# Residue replacements in an antibody against a core-binding domain protein

The target is a core-binding (CB) domain-containing protein, possibly a single domain of it: METKKEKMSWQELLIVYLEFKQLRKQTIYNYQRYIEAFTRFFNRDFTDINSINHKTVSNFRGHILEVRQCKNVTWNSYCRHFKALMGFGIEHGLVIQKKIHLIRC

The starting antibody Fv, numbered sequentially along each chain, is: VH: EVQLVESGGGLVQPGRSLRLSCTASGFTLDGKYMSWVRQAPGKGLEWVAEILNLGTFTHTEYAESVKGRFTISRDDSKSIVYLQMNSLRTEDTALYYCTRVKFFRPPGTDEYFFGMDVWGKGTTVTVSS VL: DIQMTQSPSSVSASVGDRVTITCRASQSIDDFLNWYQQKPGKAPKLLIYAADNLLSGVPSRFSGSGSGTDFTLTISSLQPEDFASYFCQQSYDDRPTFGGGTKVEME

Folding the sequences together gives this model.
Amino acid sequence: METKKEKMSWQELLIVYLEFKQLRKQTIYNYQRYIEAFTRFFNRDFTDINSINHKTVSNFRGHILEVRQCKNVTWNSYCRHFKALMGFGIEHGLVIQKKIHLIRC
Amino acid sequence: EVQLVESGGGLVQPGRSLRLSCTASGFTLDGKYMSWVRQAPGKGLEWVAEILNLGTFTHTEYAESVKGRFTISRDDSKSIVYLQMNSLRTEDTALYYCTRVKFFRPPGTDEYFFGMDVWGKGTTVTVSS
Amino acid sequence: DIQMTQSPSSVSASVGDRVTITCRASQSIDDFLNWYQQKPGKAPKLLIYAADNLLSGVPSRFSGSGSGTDFTLTISSLQPEDFASYFCQQSYDDRPTFGGGTKVEME
């Protein structure tokens, strides 16, 4: 299958991921919540997965921990979910980002 | 203001088919789990089926008693959930409720739980010779 | 499927009585247990989620307890509006089955 270098949203990646994985209702709901939070924080201008870098991850981490004053366990949950999606996307040629370690817990 | 209204119930003979509809108002269906629950006369509640649509993704589950005979579907643009019931049996006689699944977070936790927070008033299906 | 067994199937009680209803799961469901109330001729109403968390607007005379396989709904002082049927439901897996129900009726 030919993979085009287009914008791919987190929502679009989640949809593909859900077709490959059997997840519990609560887990699917958490993906939806976390993607919504990420998209809202960066505005629609930064919804393309392929534009993620260490600065965007660091800024979002700062927002979660310092501005929203969430616990480290909450950030770790965000990390695990985004790492799972990013890793899946890279593994299946949907995401060209090769720096999954940029999403640090 | 959030409301579910079921329709399409009636009297049918065994082996026949019937399609139930559930019209939702006050919320959008996309990204939400919707379910059917039935209650035979004088009996308890029986979960029947559920469906999630998230964009083009669709996930369904069925109670073992209806699997292969019933199909849940939805048209999010019309805010309608359907239950296609084929090969009906007398034991399918019941009041059929449409329900919405909501997620709740207990205070002091980061874990979500689900329950059916909105119910319609039901539509009656009677399967009899 | 996870089987949910409620007992008793019915209880006769008077206003002011303490009523206890039990629900047993065929396997551990941790605290993924809901309670619903159904008044005659009405649709069910969610009372409790996650075994012991009351929904907003549910009177404090209702309480839930338990984890694993054994769960209890308690009405500490029965009121006239509490005569109804009560159902447990596991929310642990993809097929959220109900218990058989308990009818609380006037003595």
């Amino acid at each position: 299958m030919e993979t085009k270098k287009e914008k791919m949203s987190w929502q679009e990646l989640l949809i593909v991921y859900l077709e490959f994985k059997q997840l519990r209702k609560q887990t699917i709901y958490n993906y939806q919540r976390y993607i919504e939070a990420f998209t809202r924080f960066f505005n629609r201008d930064f919804t393309d997965i392929n534009s993620i870098n260490h600065k965007t991850v660091s800024n979002f981490r700062g927002h979660i921990l310092e501005v929203r004053q969430c616990k480290n366990v909450t950030w770790n949950s965000y990390c695990r979910h985004f790492k799972a999606l990013m890793g899946f996307g890279i593994e299946h040629g949907l995401v060209i980002q090769k720096k999954i370690h940029l999403i640090r817990c | 203001e959030v409301q579910l209204v079921e329709s399409g119930g009636g009297l049918v003979q065994p082996g026949r088919s019937l399609r139930l509809s559930c019209t939702a108002s006050g919320f959008t269906l996309d990204g939400k789990y919707m379910s059917w629950v039935r209650q035979a006369p004088g009996k308890g509640l029986e979960w029947v089926a559920e469906i999630l649509n998230l964009g083009t993704f669709t996930h369904t589950e069925y109670a073992e008693s209806v699997k292969g005979r019933f199909t849940i579907s939805r048209d999010d643009s019309k805010s309608i959930v359907y239950l296609q019931m084929n090969s009906l049996r007398t034991e399918d006689t019941a009041l059929y409720y449409c329900t919405r699944v909501k997620f709740f977070r207990p205070p002091g936790t980061d874990e979500y739980f689900f329950g059916m927070d909105v119910w319609g008033k039901g539509t009656t299906v009677t399967v009899s010779s | 499927d996870i089987q949910m067994t409620q007992s008793p199937s019915s209880v006769s009680a008077s206003v002011g009585d303490r009523v206890t209803i039990t629900c047993r799961a065929s396997q551990s469901i941790d605290d993924f247990l809901n309670w619903y109330q159904q008044k005659p001729g009405k649709a069910p109403k969610l009372l409790i989620y996650a075994a012991d968390n009351l929904l907003s607007g549910v009177p404090s005379r209702f309480s839930g307890s338990g984890s694993g396989t054994d769960f209890t709904l308690t009405i500490s002082s029965l009121q006239p509006e509490d005569f109804a049927s009560y159902f447990c439901q596991q929310s642990y897996d993809d097929r959220p089955t109900f218990g058989g129900g308990t009818k609380v009726e006037m003595e």

All structures and binding changes here are computer predictions rather than laboratory measurements.

1. What happens on changing heavy-chain Phe57 to Trp, in CDR-H2? Predicted affinity stays about level. Phe57 rests against target Leu18 and Glu19, and the larger ring also reaches Ile15 on the same helix. The added contact brings no evident gain, so the starting design remains the template, the best design so far.

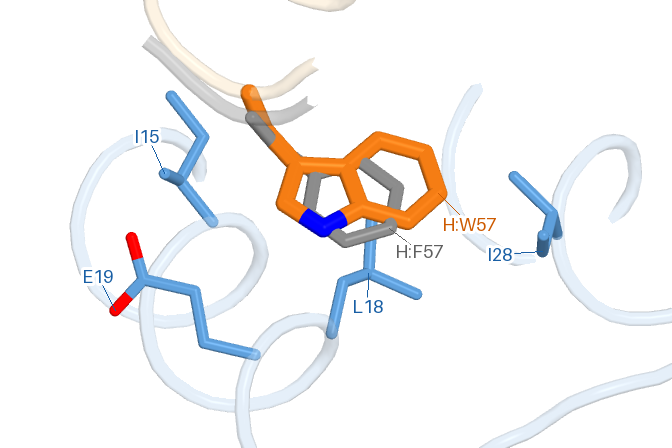
Heavy-chain Phe57 to Trp, with the old side chain gray, the new one orange, and target Ile15, Leu18, Glu19 and Ile28 blue. Throughout, dashed lines are the polar contacts of just the one model drawn; the text counts only contacts that most of the models share.

2. What about heavy-chain Phe57 to Asn? This is predicted to weaken binding greatly. The variant cannot be placed reliably on the target, but a small polar amide is probably a poor substitute for a ring covering target Leu18 and Glu19. The template keeps Phe57.

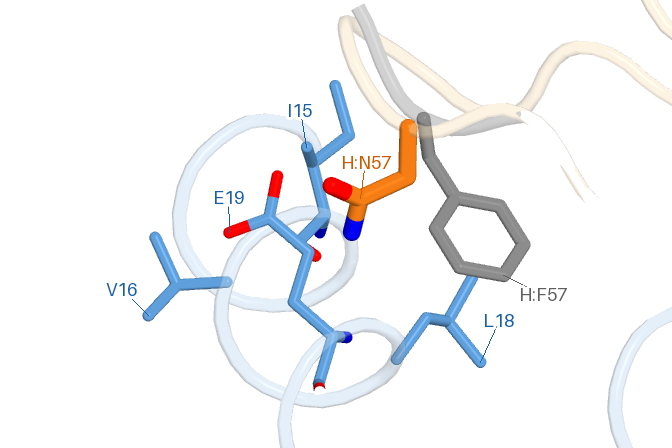
Heavy-chain Phe57 to Asn, overlaid on the template's pose, with target Ile15, Val16, Leu18 and Glu19.

3. How does heavy-chain Tyr33 to Ala, in CDR-H1, fare? The modelled interaction gets weaker. Tyr33 lies against target Lys25, whose long hydrocarbon stem suits an aromatic face. A methyl group presumably offers too little surface, though the variant's binding geometry is uncertain. Tyr33 is retained.

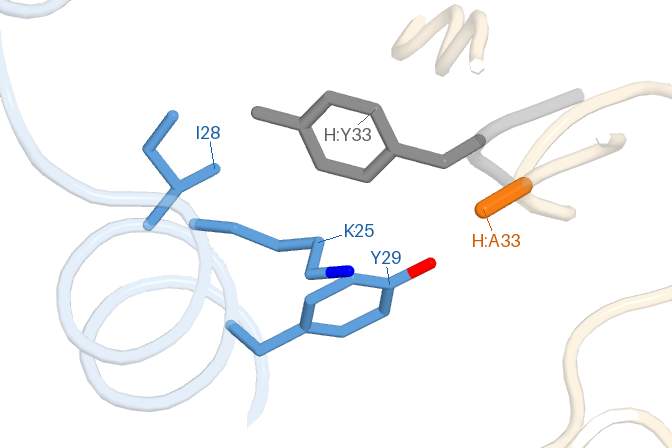
Heavy-chain Tyr33 to Ala, beside target Lys25, Ile28 and Tyr29.

4. What follows from light-chain Ser91 to Asn, in CDR-L3? Predicted affinity falls sharply, and the template is unchanged. Ser91 only grazes target Gln26, and no dependable arrangement emerges for the variant, so the contacts do not explain a loss this large.

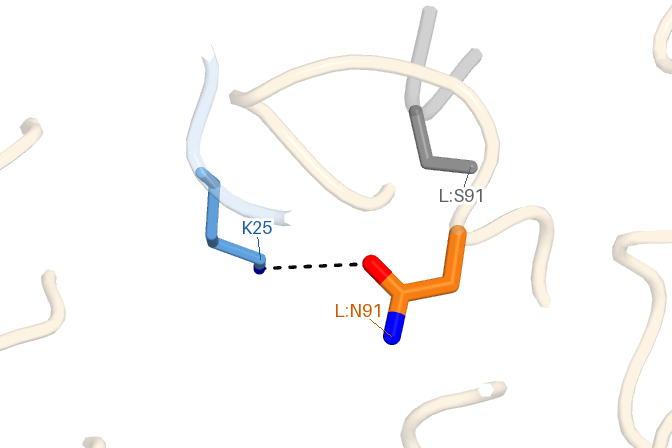
Light-chain Ser91 to Asn, with target Lys25.

5. What if heavy-chain Phe103 to Trp and Phe114 to Gln are made together in CDR-H3? The pair is predicted to strengthen binding and enters the template. Trp103 covers target Lys25, Gln26 and Tyr29, as Phe103 does. Gln114 gives up packing against target Gln26 but stays against Lys25 and adds a hydrogen bond to it.

Elsewhere, heavy-chain Thr56 gains a hydrogen bond to target Glu19, heavy-chain Tyr112 gains a backbone bond with target Gln26, and heavy-chain Phe57 reaches target Ile28. Backbone bonds between heavy-chain Gly31 and target Gln32, and between light-chain Tyr92 and target Arg24, disappear, as does the salt bridge from light-chain Asp94 to target Lys25. Neither replacement can be credited alone.

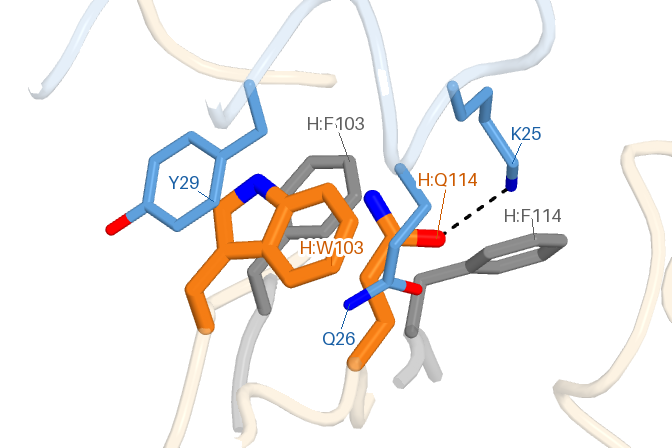
Heavy-chain Phe103 to Trp and Phe114 to Gln, with target Lys25, Gln26 and Tyr29.

6. What does light-chain Asp94 to Gly do in CDR-L3? The modelled interaction gets much weaker. Even without its salt bridge, Asp94 sits against target Arg24 and Lys25 and hydrogen-bonds to the Lys25 backbone. The variant's placement is unclear, but glycine would remove those side-chain contacts and might loosen the loop. Asp94 stays.

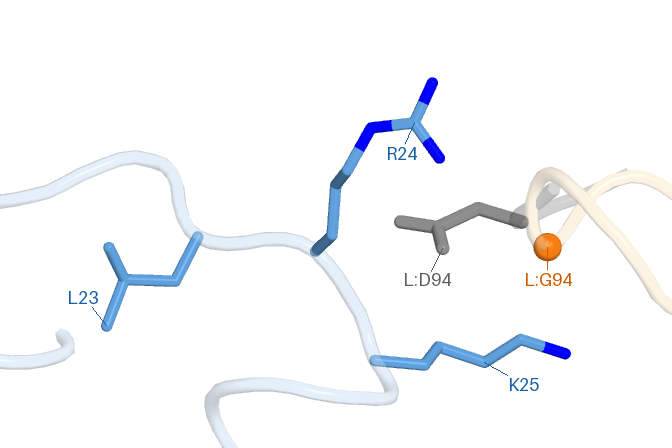
Light-chain Asp94 to Gly, overlaid on the template's pose, with target Leu23, Arg24 and Lys25.

7. Where does heavy-chain Trp103 to Leu lead? Predicted affinity falls steeply, and the replacement is dropped. No trustworthy complex is available to inspect. Leucine is hydrophobic too, so the likely difference is shape: it lacks the flat face that Trp103 presents to target Lys25, Gln26 and Tyr29.

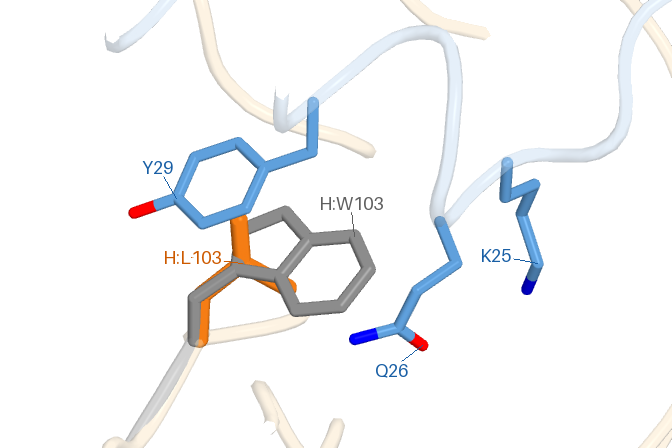
Heavy-chain Trp103 to Leu, overlaid on the template's pose, with target Lys25, Gln26 and Tyr29.

8. How about heavy-chain Trp103 to Phe together with light-chain Asp30 to Ser, in CDR-L1? This step is predicted to weaken binding, so the template stands. Phe103 holds target Lys25 and Tyr29 but loses Gln26, while light-chain position 30 has no lasting contact in either form. The bond from heavy-chain Thr56 to target Glu19 goes, although heavy-chain Gln114 now bonds to target Gln26 and both backbone bonds lost in step 5 return. The smaller ring may contribute, but an indirect effect of Ser30 cannot be excluded.

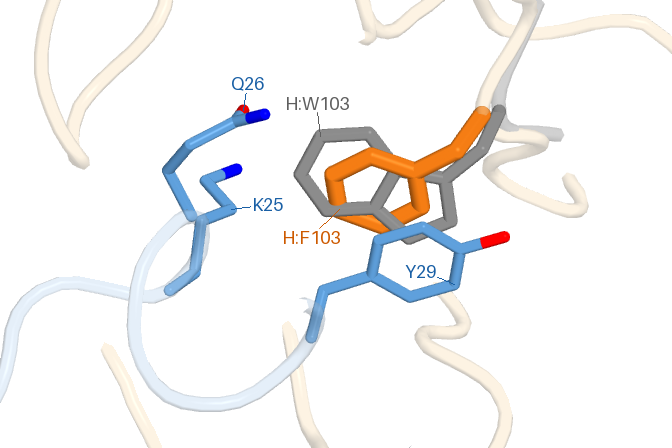
Heavy-chain Trp103 to Phe, with target Lys25, Gln26 and Tyr29.

9. What comes of heavy-chain Leu52 to Phe, in CDR-H2? The modelled interaction is essentially unchanged, and Leu52 stays. Leucine just brushes target Ile28, whereas the ring settles against Ile28 and Gln32. Heavy-chain Gly31 regains its bond to target Gln32, and heavy-chain Leu54 moves from that residue to target Leu14 and Ile15. However, heavy-chain Thr56 and Phe57 lose target Glu19 and Ile28, respectively, so gains and losses may cancel.

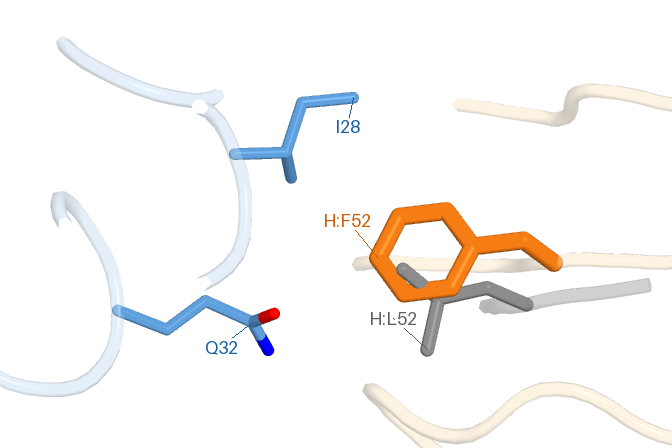
Heavy-chain Leu52 to Phe, beside target Ile28 and Gln32.

10. And heavy-chain Trp103 to His? Predicted affinity falls. Histidine keeps target Tyr29 but lets go of Lys25 and Gln26, and the backbone bond between heavy-chain Tyr112 and target Gln26 breaks. This smaller, more polar ring seems unable to span the patch. The template keeps Trp103.

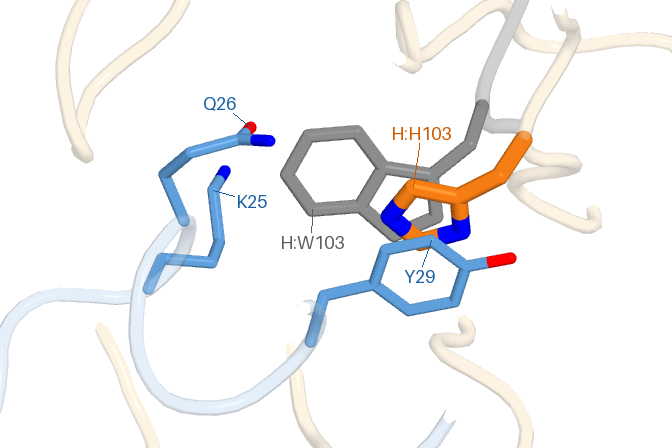
Heavy-chain Trp103 to His, with target Lys25, Gln26 and Tyr29.

11. What is the effect of heavy-chain Tyr33 to Trp? The modelled interaction gets stronger, and this becomes the template. Where tyrosine meets only target Lys25, tryptophan also lies against Ile28 and Tyr29 and hydrogen-bonds to Gln32. Heavy-chain Gly31 recovers its backbone bond to target Gln32, while light-chain Asp94 trades packing against target Lys25 for a backbone bond. Taken together, Ala, Tyr and Trp suggest that a broader aromatic surface suits this site.

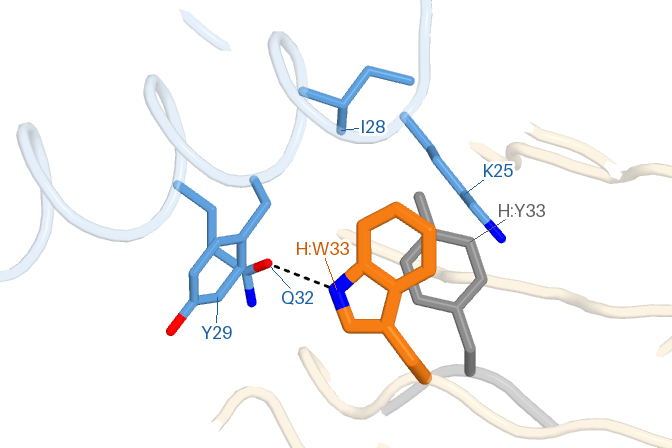
Heavy-chain Tyr33 to Trp, with target Lys25, Ile28, Tyr29 and Gln32.

12. How does heavy-chain His59 to Trp, in CDR-H2, turn out? Predicted affinity rises, and Trp59 joins the template. Histidine contacts target Ile28 alone, while tryptophan spans Ile28 and Lys25. The larger, less polar ring probably buries more of their hydrocarbon surface.

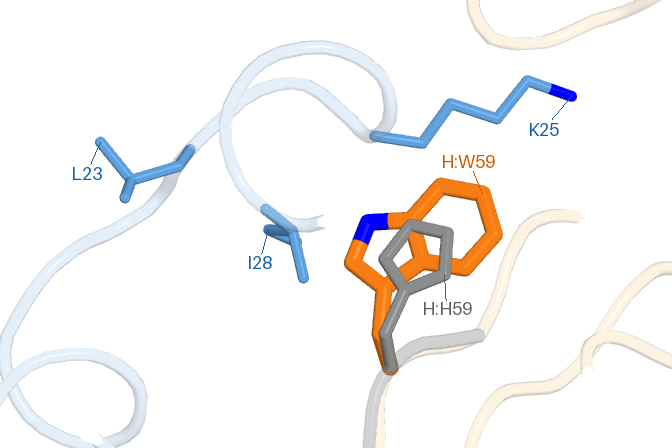
Heavy-chain His59 to Trp, with target Leu23, Lys25 and Ile28.

13. What does a charge reversal in CDR-H3, heavy-chain Lys102 to Glu, bring? Predicted binding holds about steady. Neither side chain engages the target consistently, which may be why the charge matters so little. Lys102 is kept.

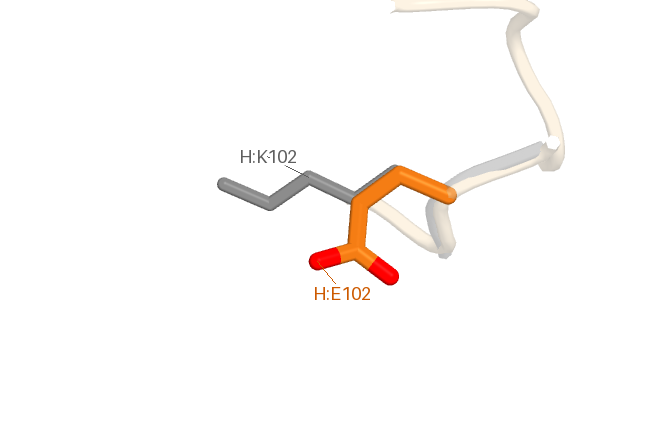
Heavy-chain Lys102 to Glu, with no target residue near enough to draw.

14. What about light-chain Asp93 to Gly, in CDR-L3? Predicted affinity hardly moves, and the template remains. Both residues merely skim target Lys25. The contrast with step 6 suggests that an aspartate in this loop matters through its particular contacts more than through its charge alone.

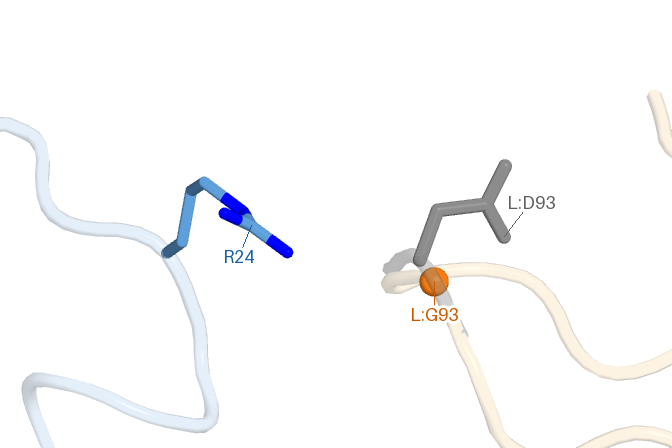
Light-chain Asp93 to Gly, with target Arg24.

15. What happens with heavy-chain Trp103 to Phe and Gln114 to Ala together? The modelled interaction is about as strong as before, so the template is retained. Phe103 again holds target Lys25 and Tyr29 without Gln26, Ala114 loses the bond and packing with target Lys25, and heavy-chain Leu52 picks up target Gln32. The contacts do not fully explain this tolerance, though heavy-chain Trp33 and Trp59 may now cover enough of the patch to compensate.

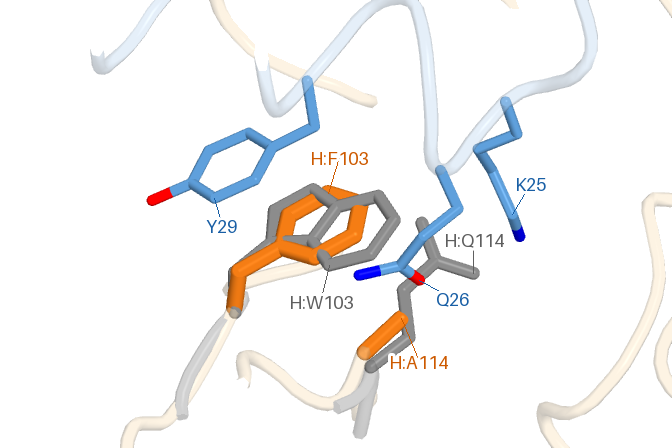
Heavy-chain Trp103 to Phe and Gln114 to Ala, with target Lys25, Gln26 and Tyr29.

The best design is the template from step 12, carrying heavy-chain Tyr33 to Trp, His59 to Trp, Phe103 to Trp and Phe114 to Gln. It is predicted to bind far more strongly than the start, with moderate confidence in the modelled interface. Its sequence is: VH: EVQLVESGGGLVQPGRSLRLSCTASGFTLDGKWMSWVRQAPGKGLEWVAEILNLGTFTWTEYAESVKGRFTISRDDSKSIVYLQMNSLRTEDTALYYCTRVKWFRPPGTDEYFQGMDVWGKGTTVTVSS VL: DIQMTQSPSSVSASVGDRVTITCRASQSIDDFLNWYQQKPGKAPKLLIYAADNLLSGVPSRFSGSGSGTDFTLTISSLQPEDFASYFCQQSYDDRPTFGGGTKVEME

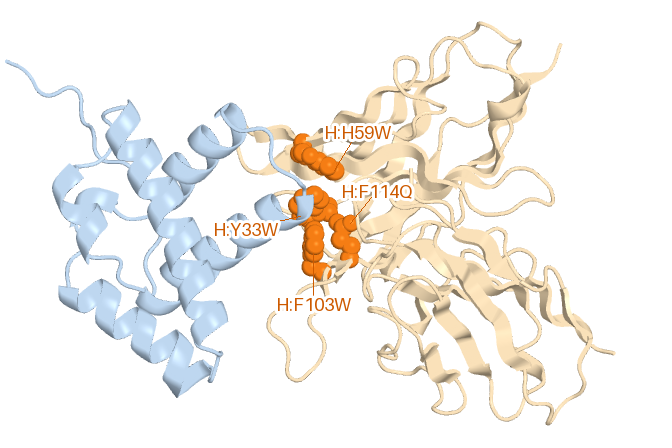
The final complex, with the target pale blue, the antibody pale orange, and side chains that differ from the start as orange spheres.

What, then, does this target want from a binder? The predictions favor broad aromatic faces around target Lys25, Gln26, Ile28 and Tyr29. That means Trp at heavy-chain 33 and 59 and a large ring at heavy-chain 103, where Trp is best supported and Phe can serve in some settings. Heavy-chain 57 suits Phe or Trp against target Leu18 and Glu19.

Polar partners surround target Lys25 as well: light-chain Asp94 at its backbone, heavy-chain Glu50 in a salt bridge whose importance is untested, and heavy-chain Gln114, which appears dispensable in step 15. The predictions argue against Ala at heavy-chain 33, Asn at 57, and Leu or His at 103, and against Asn at light-chain 91 and Gly at 94. Extra bulk at heavy-chain 52 or 57 brings no predicted gain, nor do charge changes at heavy-chain 102 or light-chain 93.